The starting design was a helical minibinder of 86 residues, set against a DUF2384 domain-containing protein from Tunicatimonas.

Target sequence: MNKTALPFDTGPLSYLKNVLALSATDRKQVQSTLDLIPLSKTGLPIKALKHLQKKLQISNREMSELVGMSESTLQRRYRSNQRLSELESQTVLQLAELWSQGMAIFQEEADLRTWLRSEVTALGDQQPLALLATPLGRFHVQEVLLRLEWGIFS

Starting design: SVLGELLEYLKGDPILRYLLRMFLAYDNSLLKEFREIVENAKSREEAEREIKRALKEVSEKKMKKKIDEKDLDKLVKAIAEFFASR

Computed backbone of the complex, before any changes:
Amino acid sequence: MNKTALPFDTGPLSYLKNVLALSATDRKQVQSTLDLIPLSKTGLPIKALKHLQKKLQISNREMSELVGMSESTLQRRYRSNQRLSELESQTVLQLAELWSQGMAIFQEEADLRTWLRSEVTALGDQQPLALLATPLGRFHVQEVLLRLEWGIFS
Amino acid sequence: SVLGELLEYLKGDPILRYLLRMFLAYDNSLLKEFREIVENAKSREEAEREIKRALKEVSEKKMKKKIDEKDLDKLVKAIAEFFASR
């Protein structure tokens, strides 16, 4: 079997580190997905949320739905220098992990963005983006991406 | 799994592996369809035409993306060969 097809190494984490605009210190400390747990407890800087929104190319309304804030709260957070709460950071990290998994499949950001807004048969013809607002929806979208990455369709 | 075996079959061509995953990201039922096409086809050429039609429907209606015709033809031939041998 060709082991170079799906190796676990630091390469897959680069998409996650980039989408969150992690500092040089944080990028150095994150060597596996388990290293995200301490990062969520400290709280992500607000710029991680803003950069994720920029990468997704979604409106403030759409982003507010994904992270469970009102649009006015989101705009206030973008003006503040306060770090995200632990719960908010966990949501953002899950979305960033999903972005990383999607980038491993699509390899171009534009293609991943198009897929997120497309009706997907494995999701009952729903748009992945519409499912990202809840933990259960995020789990199902990630499951589709993981099955594609590891070749688990029968 | 069928997908895992097909991806291994394509191990020498990262472009084809990438394209296969992209198509399946939109429509995972394609794998079952490919097997049925190859099982029912009267010739390899018929199987390839039907596989190509199914892929083009996804690319045109869902992806909204033009796929390089040479890459598409290579992928079609590889899928037909894979299911014919298995």

Computation supplied every structure and binding outcome described here, and none was measured. Mutations always refer to the binder, and residues numbered above 100 always belong to the target.

The binder's second helix lay across the site. Y18 and M22 rested against the target's F106, A25 against F106 and W115, and Y26 against W115 and S118, while R21 hydrogen-bonded to the backbone of L148 and E149. The binder's S1, L3, G4 and N28 met the target's C-terminal tail around G151 and F153. Further along, K62 hydrogen-bonded to T121 and K65 formed a salt bridge with D111. This design was the first reference, the best so far on which each candidate was built and against which it was judged.

The first candidate, M22->H, left predicted binding about the same. Histidine kept methionine's contact with the target's F106 and also reached D111. A polar ring seemed acceptable between an aromatic and an acidic neighbor, but the reference stayed as it was.

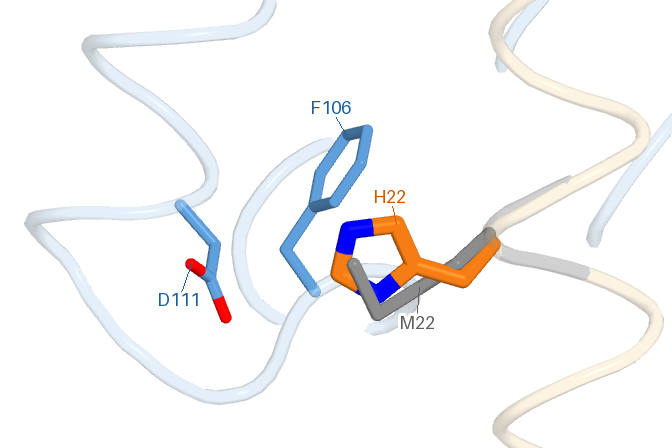
M22->H beside the target's F106 and D111, with the old side chain in gray, the new one in orange and target residues in blue. Only one of the repeated predictions is pictured each time, with dashes for its possible hydrogen bonds; the description keeps to bonds found in a majority of the models.

G4->Y with M22->R was predicted to impair binding severely. G4 had made a backbone hydrogen bond with G151, and M22 had covered F106. The candidate could not be placed reliably on the target, so there were no new contacts to read. Either larger side chain might have crowded the interface.

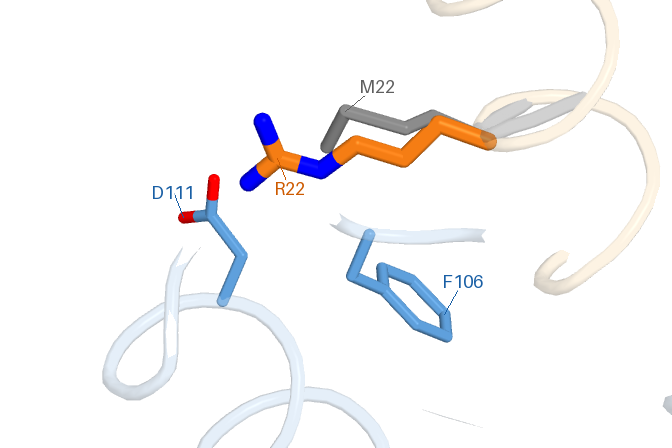
M22->R near the target's F106 and D111, with the variant laid onto the earlier design's pose.

With D27->H, the modelled interaction got weaker. The aspartate, in the loop after the second helix, had only grazed T121. Histidine found no lasting partner, and the binder adopted a different pose. So small a lost contact explains little, but aspartate often stabilizes turns and may have helped shape this one.

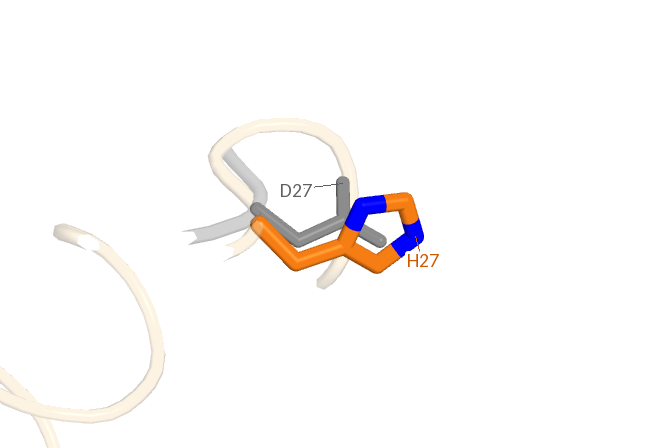
D27->H, with the old binder laid onto the new pose and no target residue close enough to be drawn.

Combining G4->K, N28->D and E36->R made no appreciable difference to expected affinity. Lysine only brushed G151, without glycine's backbone hydrogen bond. Aspartate at 28 stayed against A122 but let go of F153, and position 36 was off the interface in both forms. These contacts appeared dispensable in this combination, and the reference was kept.

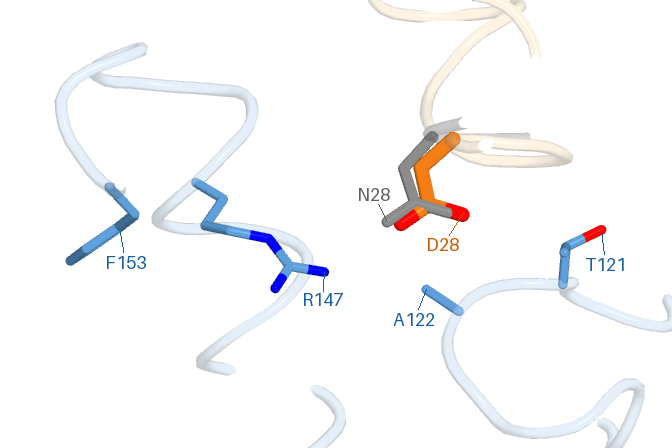
N28->D among the target's T121, A122, R147 and F153.

On its own, M63->F was expected to reduce affinity sharply. The methionine, in the fourth helix, had made only glancing contact with T114, yet its replacement left no dependable binding pose. A rigid ring may have fitted poorly where a flexible chain had lain, whether against the target or within the binder.

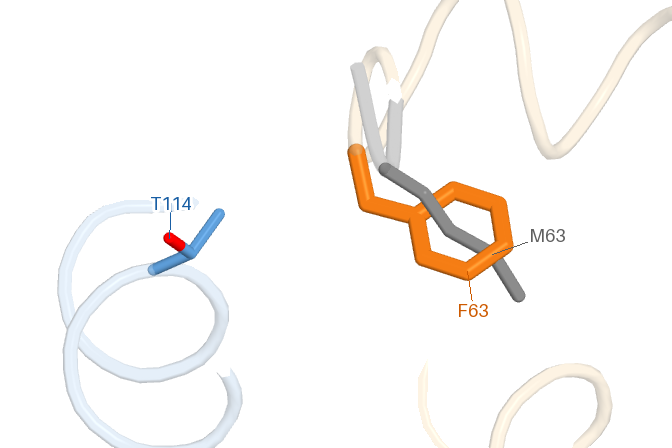
M63->F near the target's T114, with the variant laid onto the earlier design's pose.

P14->S was predicted to improve binding greatly. Neither proline nor serine kept any regular contact with the target, so the contacts did not explain the gain. Position 14 lies at the start of the second helix, and freeing the backbone from proline's ring may have let that helix settle better. This candidate became the reference, in which the binder's N-terminus also made backbone hydrogen bonds with F153, and D27 lay closer against T121.

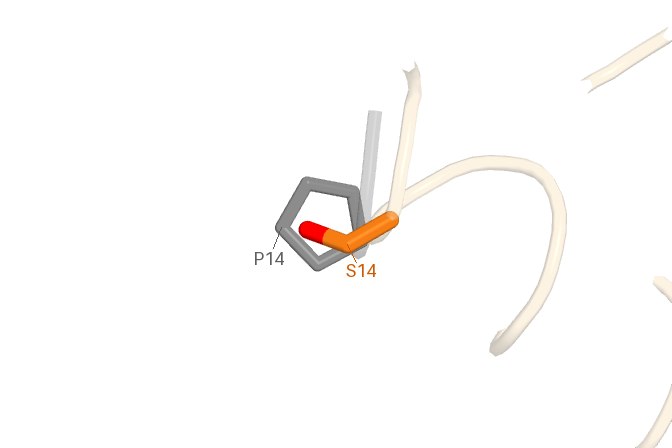
P14->S, with no target residue close enough to be drawn.

L3->I together with Y26->L made the modelled interaction much weaker. Isoleucine touched G151 and I152, giving up leucine's side-chain contact and backbone hydrogen bond with F153. Leucine at 26 kept W115 and the bonds to T121 but no longer reached S118. The pose shifted: M22 gained W115 and K62 settled against E119, while hydrogen bonds from Y18 to F106, R21 to L148 and D27 to T121 disappeared. Poorer filling at either mutated site could have caused the slip.

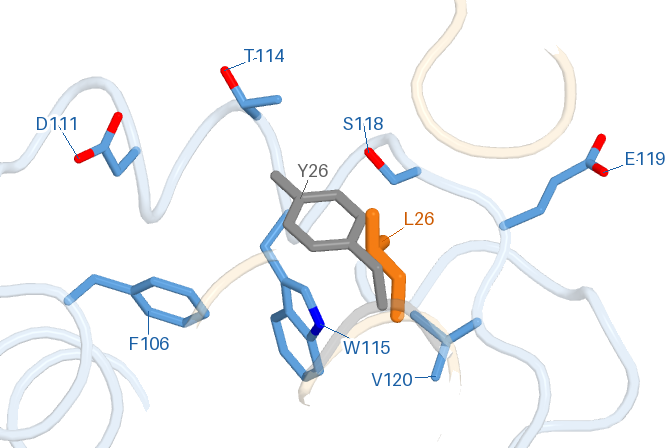
Y26->L among the target's F106, D111, T114, W115, S118, E119 and V120.

The pair L24->V and Y26->F was expected to enhance affinity. Leucine at 24 had scarcely reached L148, whereas valine nestled against L148 and F153. Phenylalanine kept tyrosine's contacts with W115 and S118 and added F106 and T114, losing a hydrogen bond to T121 but retaining the one between backbones. Nearby, A25 traded its nonpolar contact with W115 for L148, S1 reached I152, and N28 bonded to the backbone of A122. A closer fit to this largely hydrophobic surface was the likely reason, though neither mutation could be credited alone. Both were carried into the new reference.

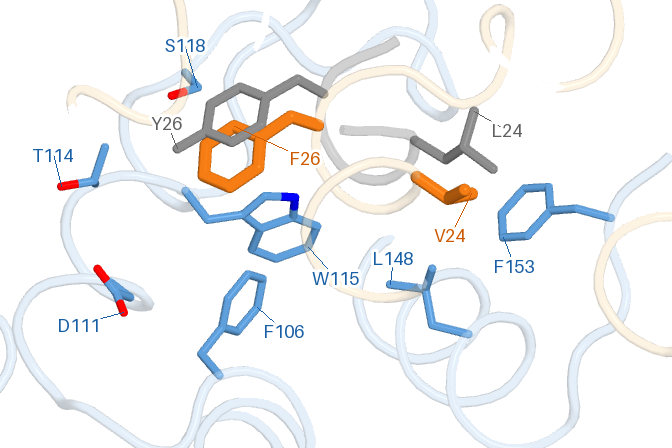
Y26->F and L24->V with the target's F106, D111, T114, W115, S118, L148 and F153.

A candidate carrying L3->F, S14->I and M63->D was predicted to impair binding heavily. No trustworthy complex emerged. It had enlarged the leucine lying against G151 and F153, replaced the favorable serine with a branched hydrophobic residue, and put a charge at the edge of T114. Any of these could have been responsible, although position 63 had now lost its methionine twice with the same result.

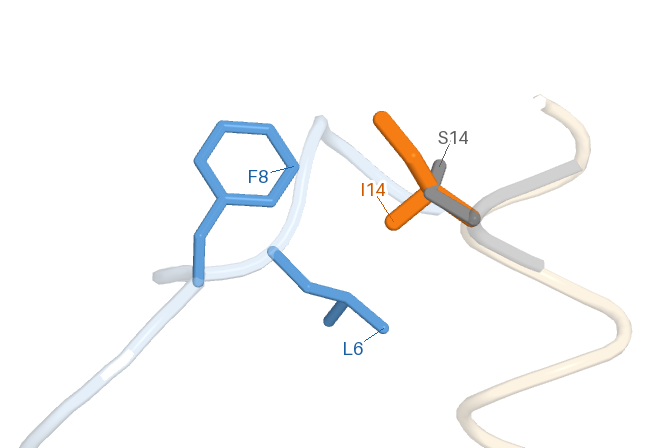
S14->I near the target's L6 and F8, with the variant laid onto the earlier design's pose.

After D71->L, expected affinity fell steeply. This position, in the fifth helix, had no persistent target contact before or after, so the interface offered no explanation. Exchanging a charged residue for a greasy one may have disturbed the binder's own fold.

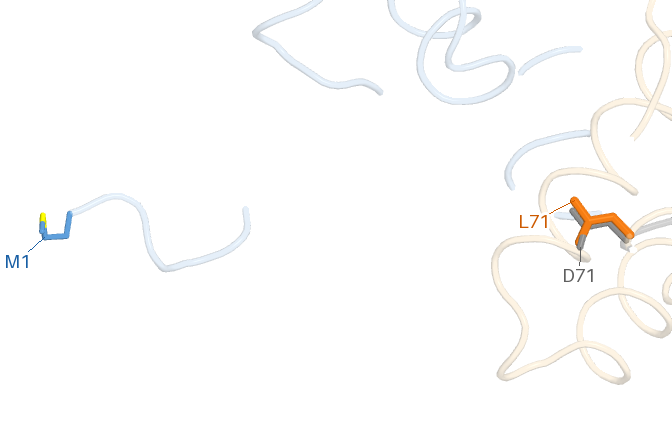
D71->L with the target's M1.

The modelled interaction also got far weaker with F26->S, L31->Y and K62->H, and the binder's placement became uncertain. F26 had filled the space among F106, T114, W115 and S118, which serine is too small to do. L31 had lain against F153 and S154, and K62 had reached the backbone of E119. Losing the ring was a plausible cause, but three interface positions had changed at once.

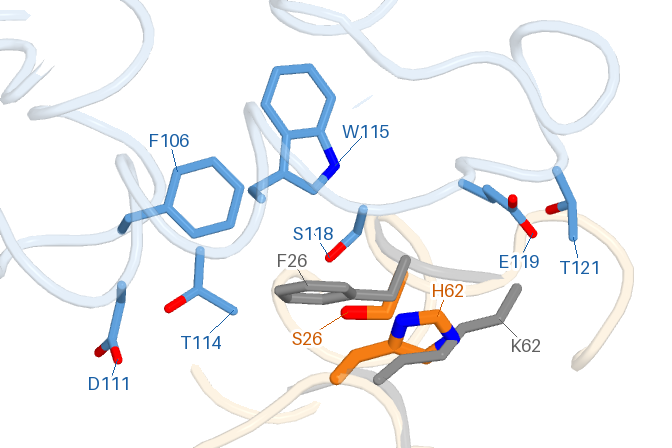
F26->S and K62->H near the target's F106, D111, T114, W115, S118, E119 and T121, with the variant laid onto the earlier design's pose.

Next came L7->A, M22->F and A25->D, which together were predicted to impair binding drastically. No credible pose remained. L7 had only skimmed G151, and M22 had touched F106 and D111. A25 had sat against F106 and L148 with its backbone bonded to W115. Burying a carboxylate in that tight, nonpolar spot would probably be costly, though this mutation was never tested alone.

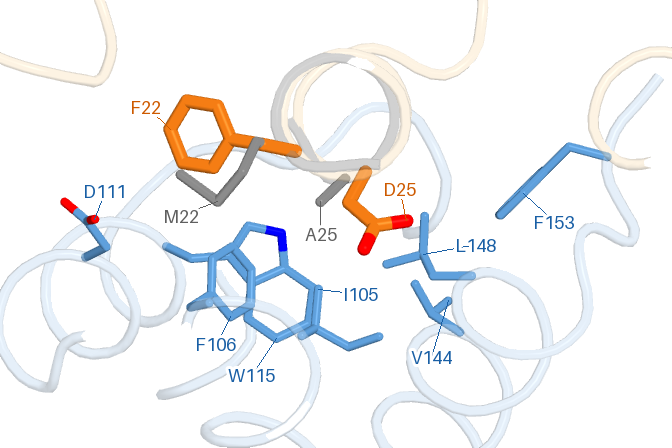
A25->D and M22->F near the target's I105, F106, D111, W115, V144, L148 and F153, with the variant laid onto the earlier design's pose.

R21->I with L31->Q brought a large drop in expected affinity. Isoleucine touched I152 but could not replace arginine's hydrogen bonds to the backbone of L148 and E149. Glutamine lost leucine's hold on F153 and S154. The N-terminus loosened too, with S1 leaving I152 and V2 leaving F153 and S154. New contacts from L7 to I152, Y18 to D111 and F26 to T121 did not compensate, which suggested that the grip on the target's C-terminal end mattered.

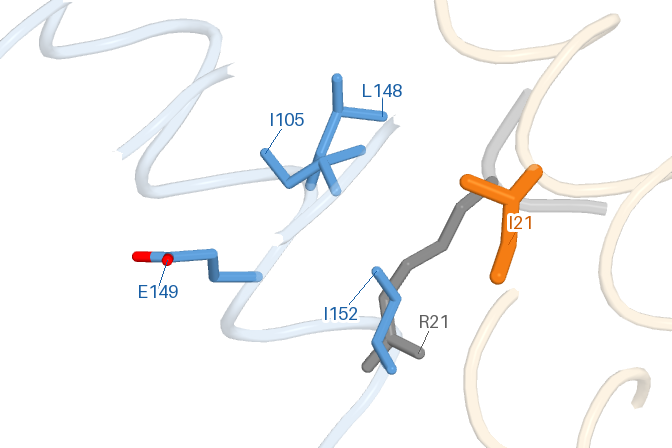
R21->I with the target's I105, L148, E149 and I152.

For V2->A, R21->K and K65->E, the prediction was again of greatly impaired binding, with no well-defined complex. V2 had rested on S154 and bonded to the F153 backbone. Lysine at 21 kept the charge but lacked arginine's broad, hydrogen-bonding guanidinium group. K65 had formed salt bridges with E108 and D111, which a glutamate would be expected to repel. The three effects could not be separated.

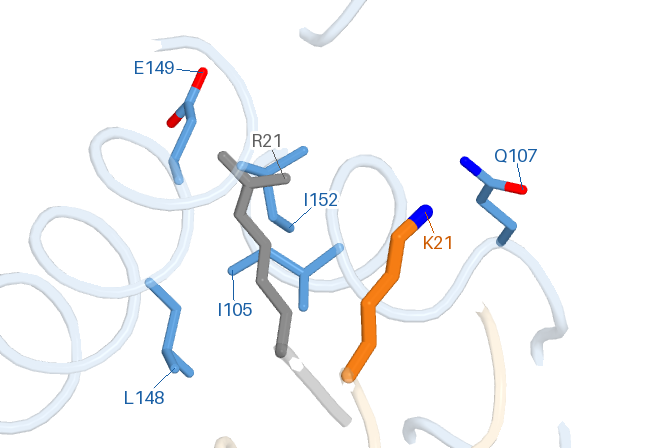
R21->K with the target's I105, Q107, L148, E149 and I152.

Pairing D27->S with K62->R weakened the modelled interaction considerably. Serine kept only a trace of aspartate's contact with T121. Arginine retained lysine's bond to the E119 backbone and added a hydrogen bond with S118 and a salt bridge with D125. Those extra polar contacts did not amount to a better design, perhaps because the loop needed its aspartate or because arginine at this edge brought costs of its own.

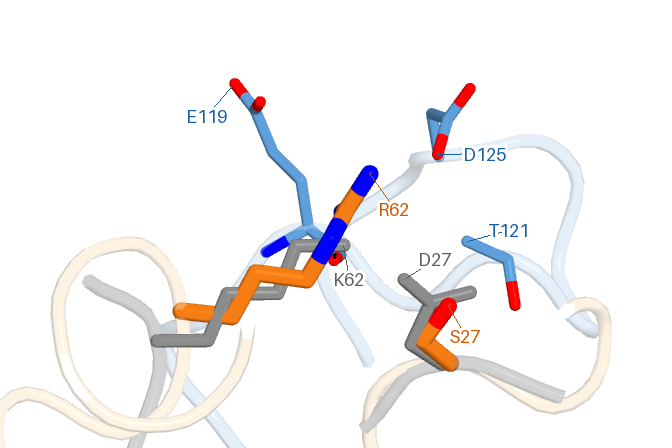
K62->R and D27->S with the target's E119, T121 and D125.

F26->L and D27->E were together expected to reduce affinity by a wide margin. Leucine held W115 but lost the ring's contacts with F106, T114 and S118. Glutamate, K62 and the backbone at 26 gained hydrogen bonds to T121, and A25 regained W115, while N28 lost both T121 and A122. Leucine at 26 had now featured in two much poorer candidates, consistent with a site that needs an aromatic ring, although each included another mutation.

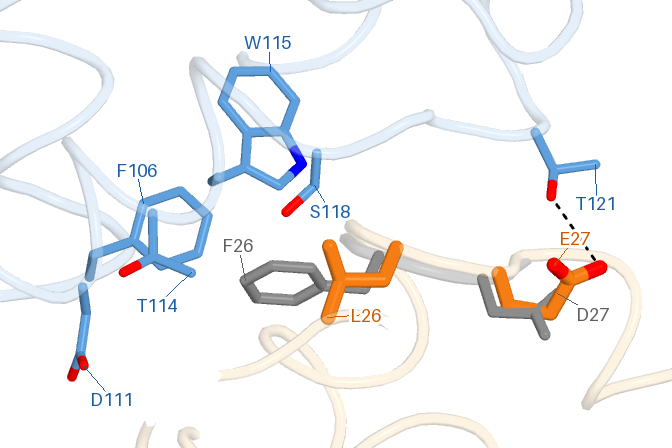
F26->L and D27->E with the target's F106, D111, T114, W115, S118 and T121.

With Y18->R, M22->K and K32->E, the modelled interaction got stronger. Arginine at 18 stayed against Q107 but gave up tyrosine's contact with F106 and the hydrogen bond to its backbone. Lysine at 22 took over that bond, kept methionine's contact with F106, and formed a salt bridge with D111. Position 32 remained away from the target, while R21 gained I105 and A25 gained W115. Lysine seemed well suited here, with a slender nonpolar stem for the ring and a charged tip for the acid, but its share of the gain was not isolated. All three mutations entered the reference.

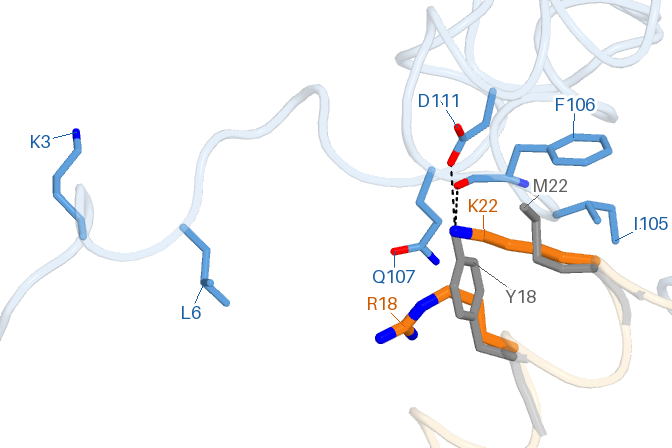
Y18->R and M22->K with the target's K3, L6, I105, F106, Q107 and D111.

Predicted binding was essentially unchanged by S1->Y, G4->H and K65->N. Tyrosine still lay against I152 and F153, without serine's hydrogen bonds to the target backbone. Histidine kept the backbone bond with G151 and added side-chain contact. Asparagine replaced the salt bridges to E108 and D111 with a hydrogen bond to D111. Elsewhere, R21 gained contact with E149 and K22 lost its bond to F106. Gains and losses may have balanced, and the reference was retained.

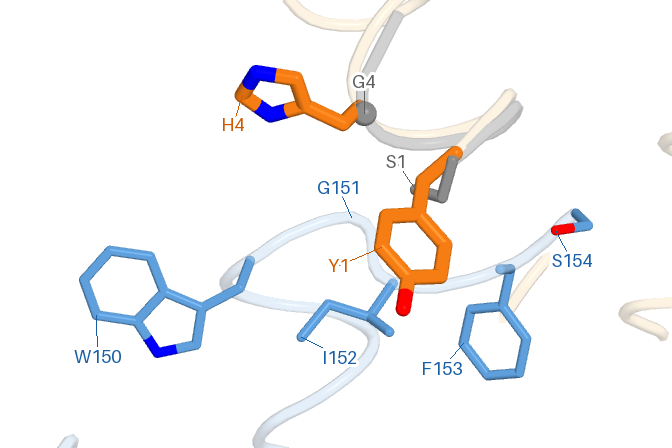
S1->Y and G4->H with the target's W150, G151, I152, F153 and S154.

V2->H with N28->Y was predicted to impair binding. Histidine lost valine's backbone bond with F153 and hardly reached S154. Tyrosine lay against T121, A122 and F153 but lacked asparagine's side-chain hydrogen bond to T121. S1 also left I152, and the backbone bonds from L3 to F153 and F26 to T121 were lost. The larger side chains may have pried these neighboring segments away from the target.

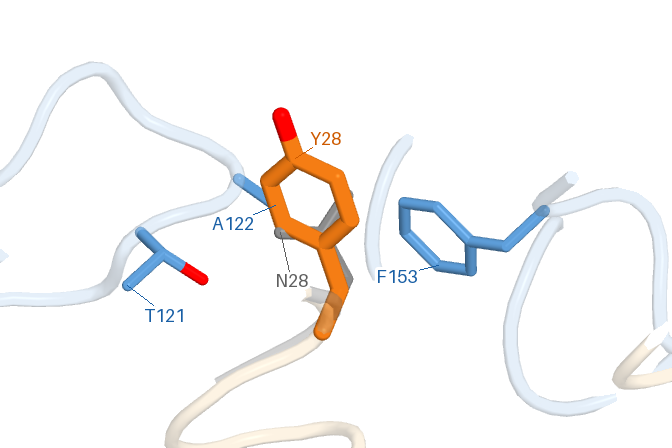
N28->Y with the target's T121, A122 and F153.

The best design overall therefore carried P14->S, Y18->R, M22->K, L24->V, Y26->F and K32->E. It was predicted to bind far better than the starting design, with a confidently modelled interface.

Final design: SVLGELLEYLKGDSILRRLLRKFVAFDNSLLEEFREIVENAKSREEAEREIKRALKEVSEKKMKKKIDEKDLDKLVKAIAEFFASR

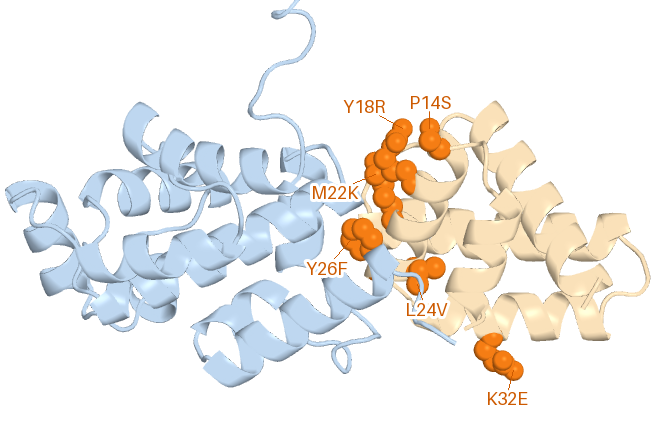
The whole final complex, with the target in pale blue, the binder in pale orange and the side chains that differ from the start as orange spheres.

For this target, the predictions favored a compact hydrophobic center on the binder's second helix: valine at 24 against L148 and F153, a small alanine at 25 against F106, W115 and L148, and phenylalanine at 26 among F106, T114, W115 and S118. Beside it they favored arginine at 21 for the backbone of L148 and E149, and lysine at 22 to span F106 and D111, which arrived together with arginine at 18. The target's tail was best held by V2, L3 and L31, and the region around T121 and E119 by D27, N28 and K62. Positions 1 and 4 accepted some larger residues, and the acidic E108 and D111 were compatible with lysine or neutral asparagine at 65. Most of these preferences came from combined mutations and remain inferences.

The predictions disfavored smaller, nonaromatic residues at 26, acids at 25 or 65, and replacements for R21, again on evidence from combinations. Single mutations gave clearer guidance, some of it well away from the interface: serine was strongly preferred to proline at 14, and D27, M63 and D71 were each better left in place than given the substitute tried.